The target was a muramidase (phage lambda lysozyme) from Rhodobacterales.

Target: MKIQTISLSLALAAAIAVFPEYSAAQSFGLDQMKKAGTAYSVDFGALPTAGKGSITLRTPTISSRSGGGKKSYFRPKTGSHAVRLRHLIGFAEASRDDYDSVQHGARTRPVKRPTQMTLAEIFIWIKATPGQPHAIGRYQFIPSTLRHLVRRAGIGTGTVFSPRLQDVLADLLLEDAGYSTFMAGQMSRRKFMHNLAGIWAGLPTSTGRSRYHGYAGNRATISWPFFETEVANIFGR

Starting minibinder: SIEEHIKMIESLIPVLEEIIEQYKEPDPKRLRESGLSKEEFKKEVARDIIDTINGIIHEAKELIKAIKKAM

A model of the two together, with the target as the first chain:
């Protein structure tokens, strides 16, 4: 079947969707969710603390990362649904440095650990080091997403990029993925997972591929069956 | 830069070619793991194709802008 020539020409003519110049994962997912009409406000001081959950180490479900990452074992966490989901996302997105993760392709890393930097210092680092990836923290915030979330949350740039701040910003992205709608039973697990995969390049869609596969070195770091199993375990469905 | 846009397009072309083959001949392991019917799986693969094409279009537009600016 000879579809590649005709299909490519037709797609070139349909130039409605354009990938941003920055990492597409979080920016693309956020733009899609804005069109869905998701609206919320976040009082930074009113959010539950990430530390209310406990860590329970069990080996009944052990999974190795695949898709171009190093092998590691997933250890489920106890706590609220959001705590457990952020833990899964951190497993897919973060290096061993966790909240201090910097995208591995960054040639010039920050001189301080990310959790010891203010947002202003992070933005200075980004501006001073053009031409490299800048995804930062446990949830690998890219510059455009980080600026957008900080502005939307009304957070001053003198604020430290602490684990607590990173969790708050991640919860904004979870809500953009439809977290409340999913919790209310008004969104399927698969649809919620696809929305999450639109935000985080480390998460696959049901094809097993990152939505940003090959673009700027992005790859899914966990398999779809593992992702689905763990989401079902977290939410009991 | 001109060089960065060219390198990105070069890396995306073989990705697109592989995804097109998955549309024609779905990988049995991926189809099984998806939990989808063949028809539903091919719709999701088509989304992967569109996403990759949009990435190439974006880079091609940026490349053209960079070339025009250098002229």
């Amino acid at each position: 079947m000879k579809i590649q020539t005709i299909s490519l020409s037709l797609a070139l003519a349909a130039a409605i969707a354009v990938f941003p110049e920055y990492s597409a994962a979080q920016s693309f997912g956020l733009d899609q969710m804005k069109k869905a009409g998701t609206a919320y406000s976040v009082d930074f001081g009113a959010l539950p603390t990430a530390g209310k959950g406990s860590i329970t180490l069990r080996t009944p479900t052990i999974s190795s990362r695949s898709g171009g990452g190093k092998k590691s074992y997933f250890r489920p966490k106890t706590g609220s649904h959001a705590v457990r989901l952020r833990h899964l996302i951190g497993f897919a997105e973060a290096s061993r440095d966790d909240y201090d993760s910097v995208q591995h392709g960054a040639r010039t890393r920050p001189v301080k650990r990310p959790t010891q930097m203010t947002l202003a210092e992070i933005f200075i680092w980004i501006k001073a080091t053009p031409g490299q990836p800048h995804a930062i923290g446990r949830y690998q915030f890219i510059p455009s997403t980080l600026r957008h979330l900080v502005r939307r949350a009304g957070i001053g740039t003198g604020t430290v990029f602490s684990p607590r701040l990173q969790d708050v910003l991640a919860d904004l992205l979870l809500e953009d993925a439809g977290y409340s709608t999913f919790m209310a039973g008004q969104m399927s697990r698969r649809k919620f997972m696809h929305n999450l995969a639109g935000i985080w390049a480390g998460l696959p869609t049901s094809t097993g591929r990152s939505r940003y596969h090959g673009y700027a070195g992005n790859r899914a770091t966990i398999s779809w069956p593992f992702f689905e199993t763990e989401v079902a375990n977290i939410f009991g469905r | 830069s001109i060089e960065e846009h060219i390198k990105m397009i070069e890396s995306l072309i073989p990705v697109l070619e592989e995804i097109i083959e998955q549309y024609k001949e779905p990988d049995p392991k991926r189809l099984r793991e998806s939990g989808l019917s063949k028809e539903e799986f091919k719709k999701e693969v088509a989304r992967d194709i569109i996403d990759t094409i949009n990435g190439i279009i974006h880079e091609a537009k940026e490349l053209i802008k960079a070339i025009k600016k250098a002229m």

All structures and binding changes were computed rather than measured in the laboratory.

The first mutant carried E44N in binder helix 3, where the glutamate grazed target H194, S206 and T207. Its predicted affinity sank far below that of the starting design, and it was dropped. No reliable pose emerged, a loss that such faint contacts did not explain.

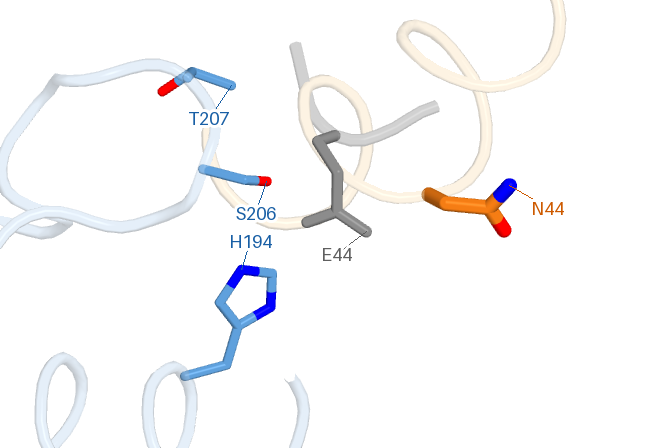
E44N near target H194, S206 and T207, with the old side chain gray, the new one orange and target residues blue. Dashes in these pictures mark polar contacts in a single prediction; the description keeps to bonds found in a majority of the models.

M8N replaced a helix 1 methionine that lay against target Y215 and A216. Predicted target engagement improved, making this the best design so far. The binder shifted, and N8 only brushed A216. A polar side chain may have suited this spot better, although no new bond accounted for the gain.

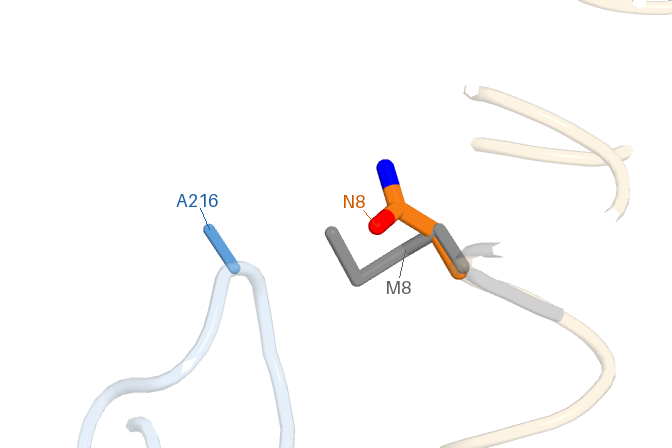
M8N beside target A216.

I2L altered a helix 1 residue with no consistent target contact. Modelled binding became far worse, and the mutation was discarded. The complex could not be placed with confidence, and the contacts offered no reason.

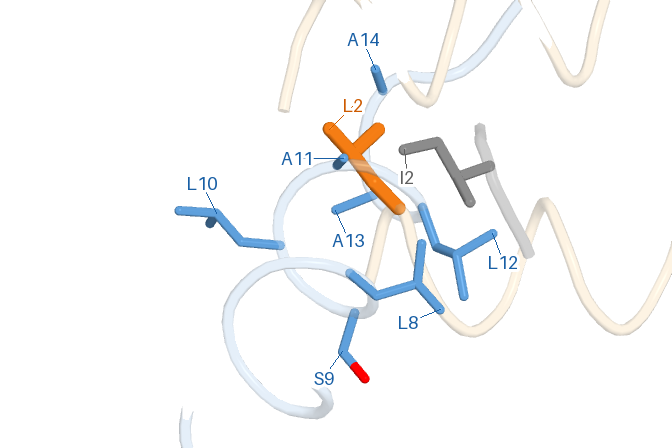
I2L with target residues L8 to A14.

G55F replaced a helix 3 glycine that had no lasting contact with the target. Predicted affinity turned out far higher, and G55F was carried forward with M8N. In an adjusted pose, F55 packed against target Y212 and Y215, and binder R47 reached target F19. The ring probably covered aromatic surface that glycine had left bare, and replacing glycine may also have steadied the helix.

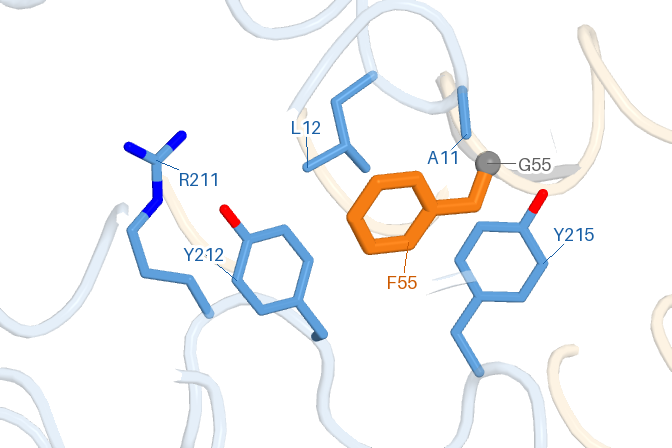
G55F near target R211, Y212 and Y215.

I19D/R47F changed two binder positions. In helix 1, I19 had rested on target R209; in helix 3, R47 had touched target F19 and Y22 and formed a salt bridge with E21. The pair left predicted affinity about unchanged and was not kept. The binder adopted a different pose, with D19 salt-bridged to R209 and F47 making no persistent contact. The new ion pair may have offset the lost contacts.

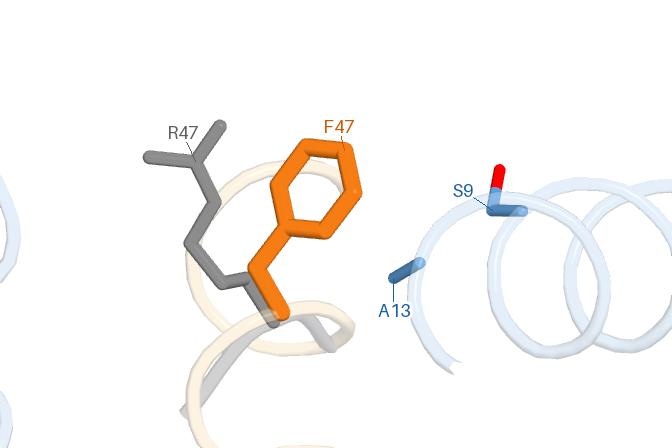
R47F with target S9 and A13.

E18W/E33D combined changes at E18 in helix 1, which had no regular target partner, and E33 in helix 2, which lay against target P225. The predicted binding outlook was strongly negative, and the pair was rejected. W18 packed on target R209 and D33 still met P225, but the pose moved. Binder R30, R47 and D48 lost their packing on target R209, F19 and T207, respectively. Those losses probably outweighed the new contact, though neither mutation was tested alone.

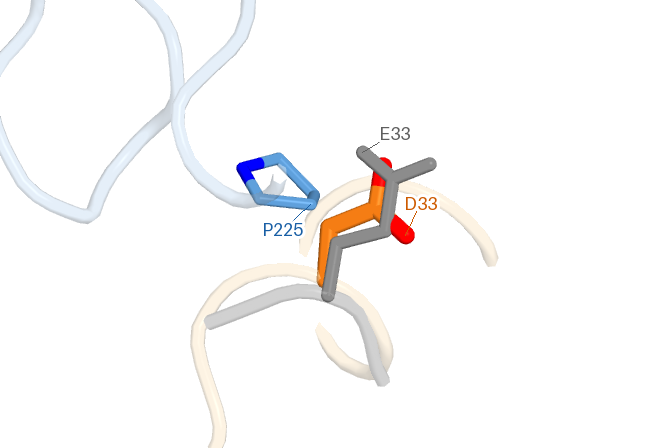
E33D beside target P225.

R47Q/E62N, both in helix 3, replaced the arginine that met target F19, E21 and Y22 and a glutamate with no stable contact. Predicted affinity fell far below that of the best design so far, and neither mutation was retained. No dependable pose was found. Losing the arginine's contacts was an incomplete explanation, since I19D/R47F had lost them at little apparent cost.

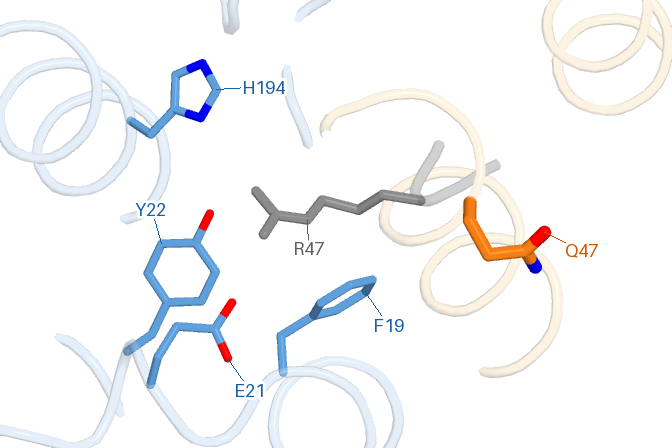
R47Q near target F19, E21 and Y22.

H58Y replaced a helix 3 histidine that lightly touched target L10 and Y215. Computed target engagement was reduced, so the histidine stayed. Y58 packed against target I55 in a shifted pose. Binder N8 lost the packing it had by then acquired on target Y215, S11 lost a hydrogen bond to the target G214 backbone, and R47 left target F19. The larger ring may have drawn the binder away from these contacts.

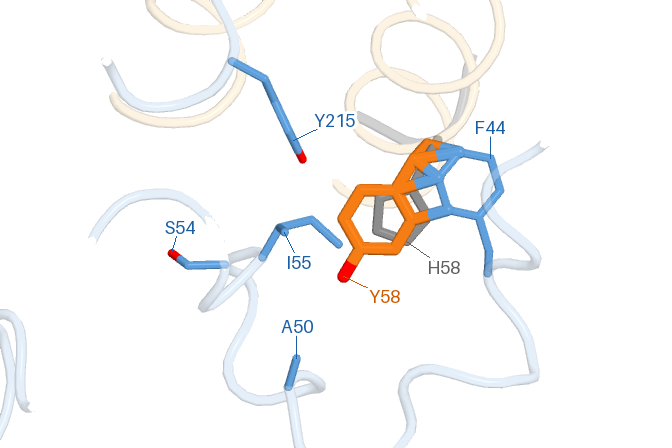
H58Y with target F44, I55 and Y215.

L12N changed a helix 1 leucine that sat against target G214 and Y215. Binding was predicted to become much weaker, and leucine was kept. The mutant had no convincing pose. The shape and nonpolar surface of leucine probably fitted against the tyrosine in a way that a small amide could not.

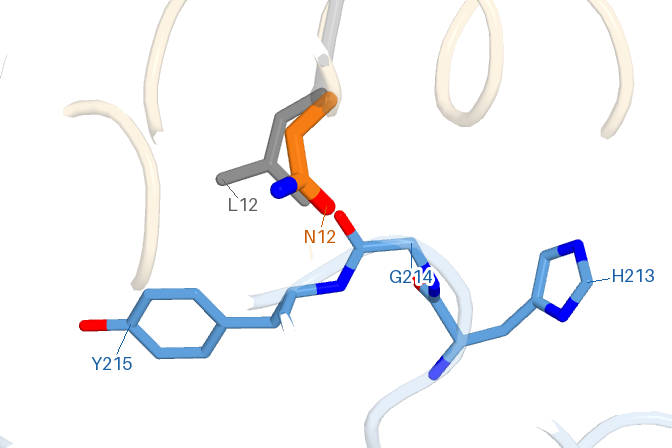
L12N beside target H213, G214 and Y215.

N8E/E62Q changed binder N8, which lay on target Y215, and E62, which had no consistent contact. Predicted affinity came out higher, and this mutant became the best design so far. E8 kept the Y215 packing and hydrogen-bonded to the backbone of target A216, while Q62 remained unengaged. The pose shifted, and binder S11 lost its bond to target G214. The longer side chain plausibly helped by reaching a backbone NH, but its effect was not separated from that of E62Q.

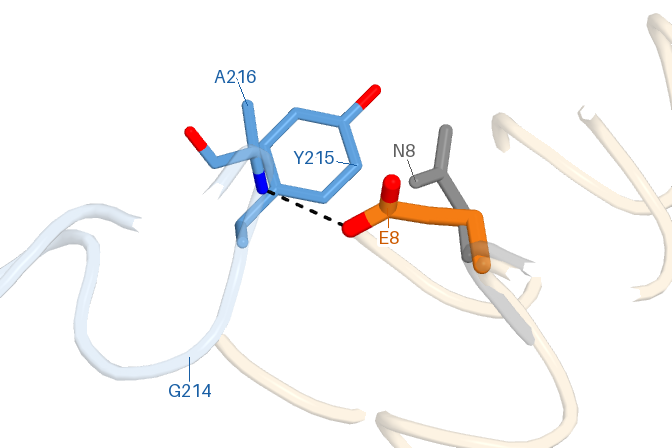
N8E near target G214, Y215 and A216.

V45I/N54Q altered two helix 3 residues: V45 skimmed target T207 and R209, and N54 had no lasting contact. The pair sharply lowered predicted affinity and was set aside. No pose was reliable, and the sparse original contacts pointed to neither mutation as the cause.

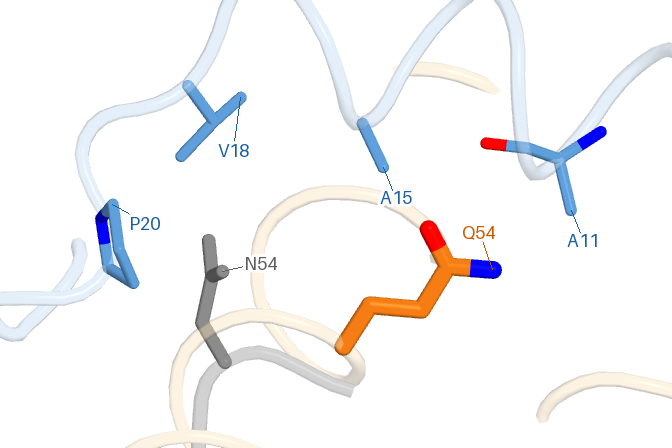
N54Q with target A11, A15, V18 and P20.

N54Q was then made alone, lengthening the same unengaged binder side chain by one methylene. Its predicted outlook was strongly unfavorable, and it was not adopted. Again there was no trustworthy pose. N54Q thus sufficed for a large loss, unexplained by the contacts, and the effect of V45I remained unknown.

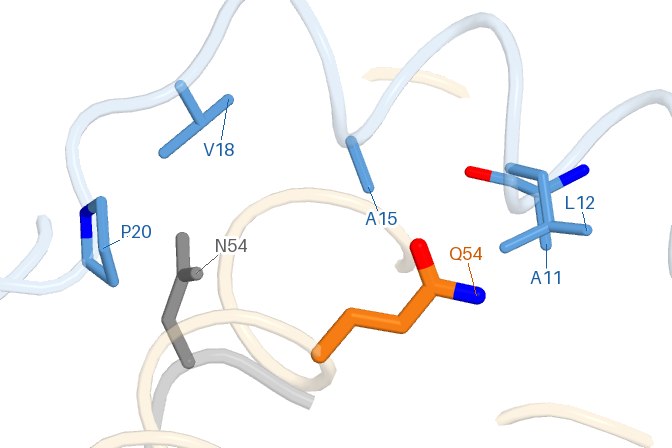
N54Q with target A11, L12, A15, V18 and P20.

F55H replaced the binder phenylalanine lying against target Y212 and Y215. Predicted affinity dropped well below that of the best design so far, and F55 was retained. The binder could not be confidently positioned. Together with G55F, this suggested that the two tyrosines favored a large hydrophobic ring over a smaller, polar one.

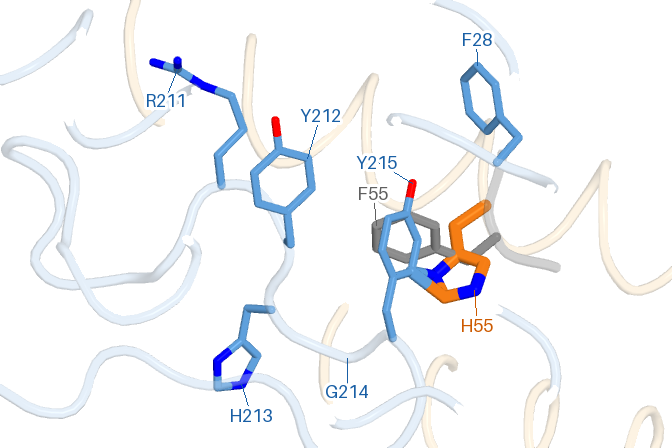
F55H near target Y212, H213 and Y215.

R30L removed a helix 2 arginine that hydrogen-bonded to the target T207 backbone and lay against target R209 despite their like charges. Predicted engagement was greatly reduced, so the arginine stayed. No credible pose was obtained. A leucine side chain cannot donate that hydrogen bond, which probably mattered more than any relief of charge repulsion.

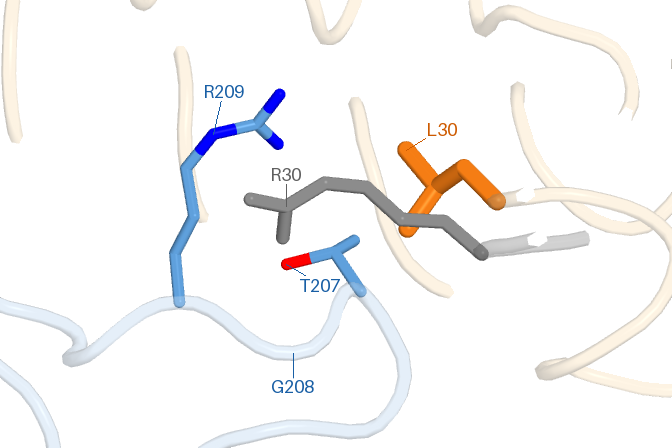
R30L beside target T207, G208 and R209.

L12Y/I57L changed binder L12, then resting on target Y215, and I57, a helix 3 residue without regular contacts. Modelled binding became far worse, and the pair was discarded. Y12 packed against target G214 and Y215, while L57 remained unengaged. In the shifted pose, binder E18 gained a salt bridge to target R209, and the S34 backbone bonded to target R190. However, binder E8 lost its contacts with Y215 and A216, and Q22 lost its hydrogen bond to R209. The bulkier tyrosine may have displaced helix 1, though I57L could have contributed.

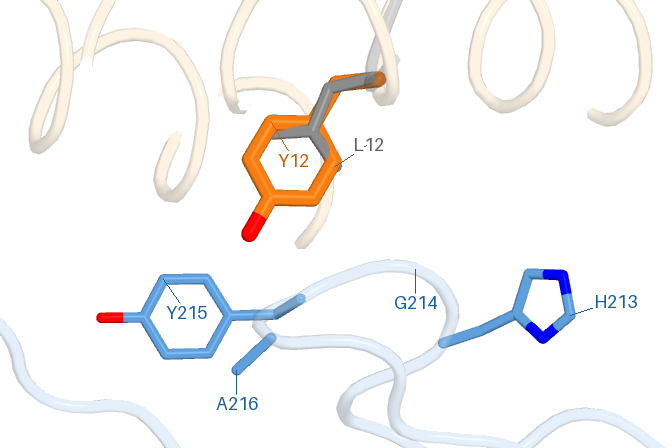
L12Y near target G214, Y215 and A216.

The best design overall carried M8E/G55F/E62Q relative to the start. It was predicted to bind far better, with a confidently modelled interface.

Final design: SIEEHIKEIESLIPVLEEIIEQYKEPDPKRLRESGLSKEEFKKEVARDIIDTINFIIHEAKQLIKAIKKAM

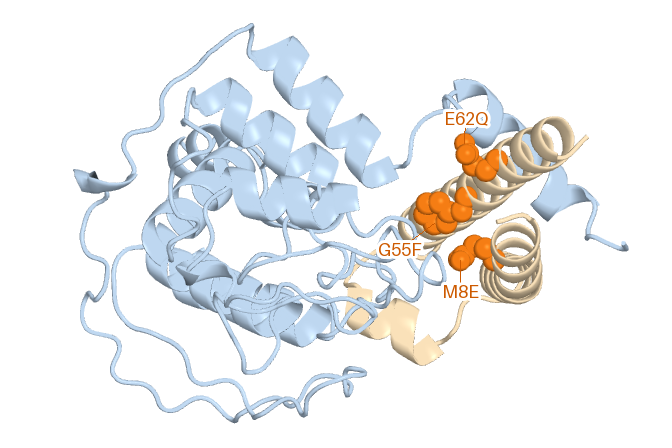
The final complex, with the target pale blue, the binder pale orange and side chains differing from the start as orange spheres.

The predictions favored a binder that held two parts of the target's T205–A216 loop. Around target Y212 and Y215, they favored a hydrophobic aromatic ring at binder position 55, leucine at 12, and a polar residue at 8, best as the glutamate that reached the A216 backbone alongside Q62. Binder E59 also hydrogen-bonded to Y215. Around target T207, R209 and R211, they favored a long hydrogen-bond donor at binder position 30. Binder D48 and D51 paired with the two arginines, supported by I19, Q22 and F41, although the roles of these five were not tested individually.

The predictions disfavored small polar residues at binder positions 12 and 55, leucine at 30, tyrosine at 58, and added bulk accompanied by the loss of existing contacts. Even the conservative mutations I2L, E44N and N54Q brought large predicted losses, so positions with little target contact could not be assumed free to change.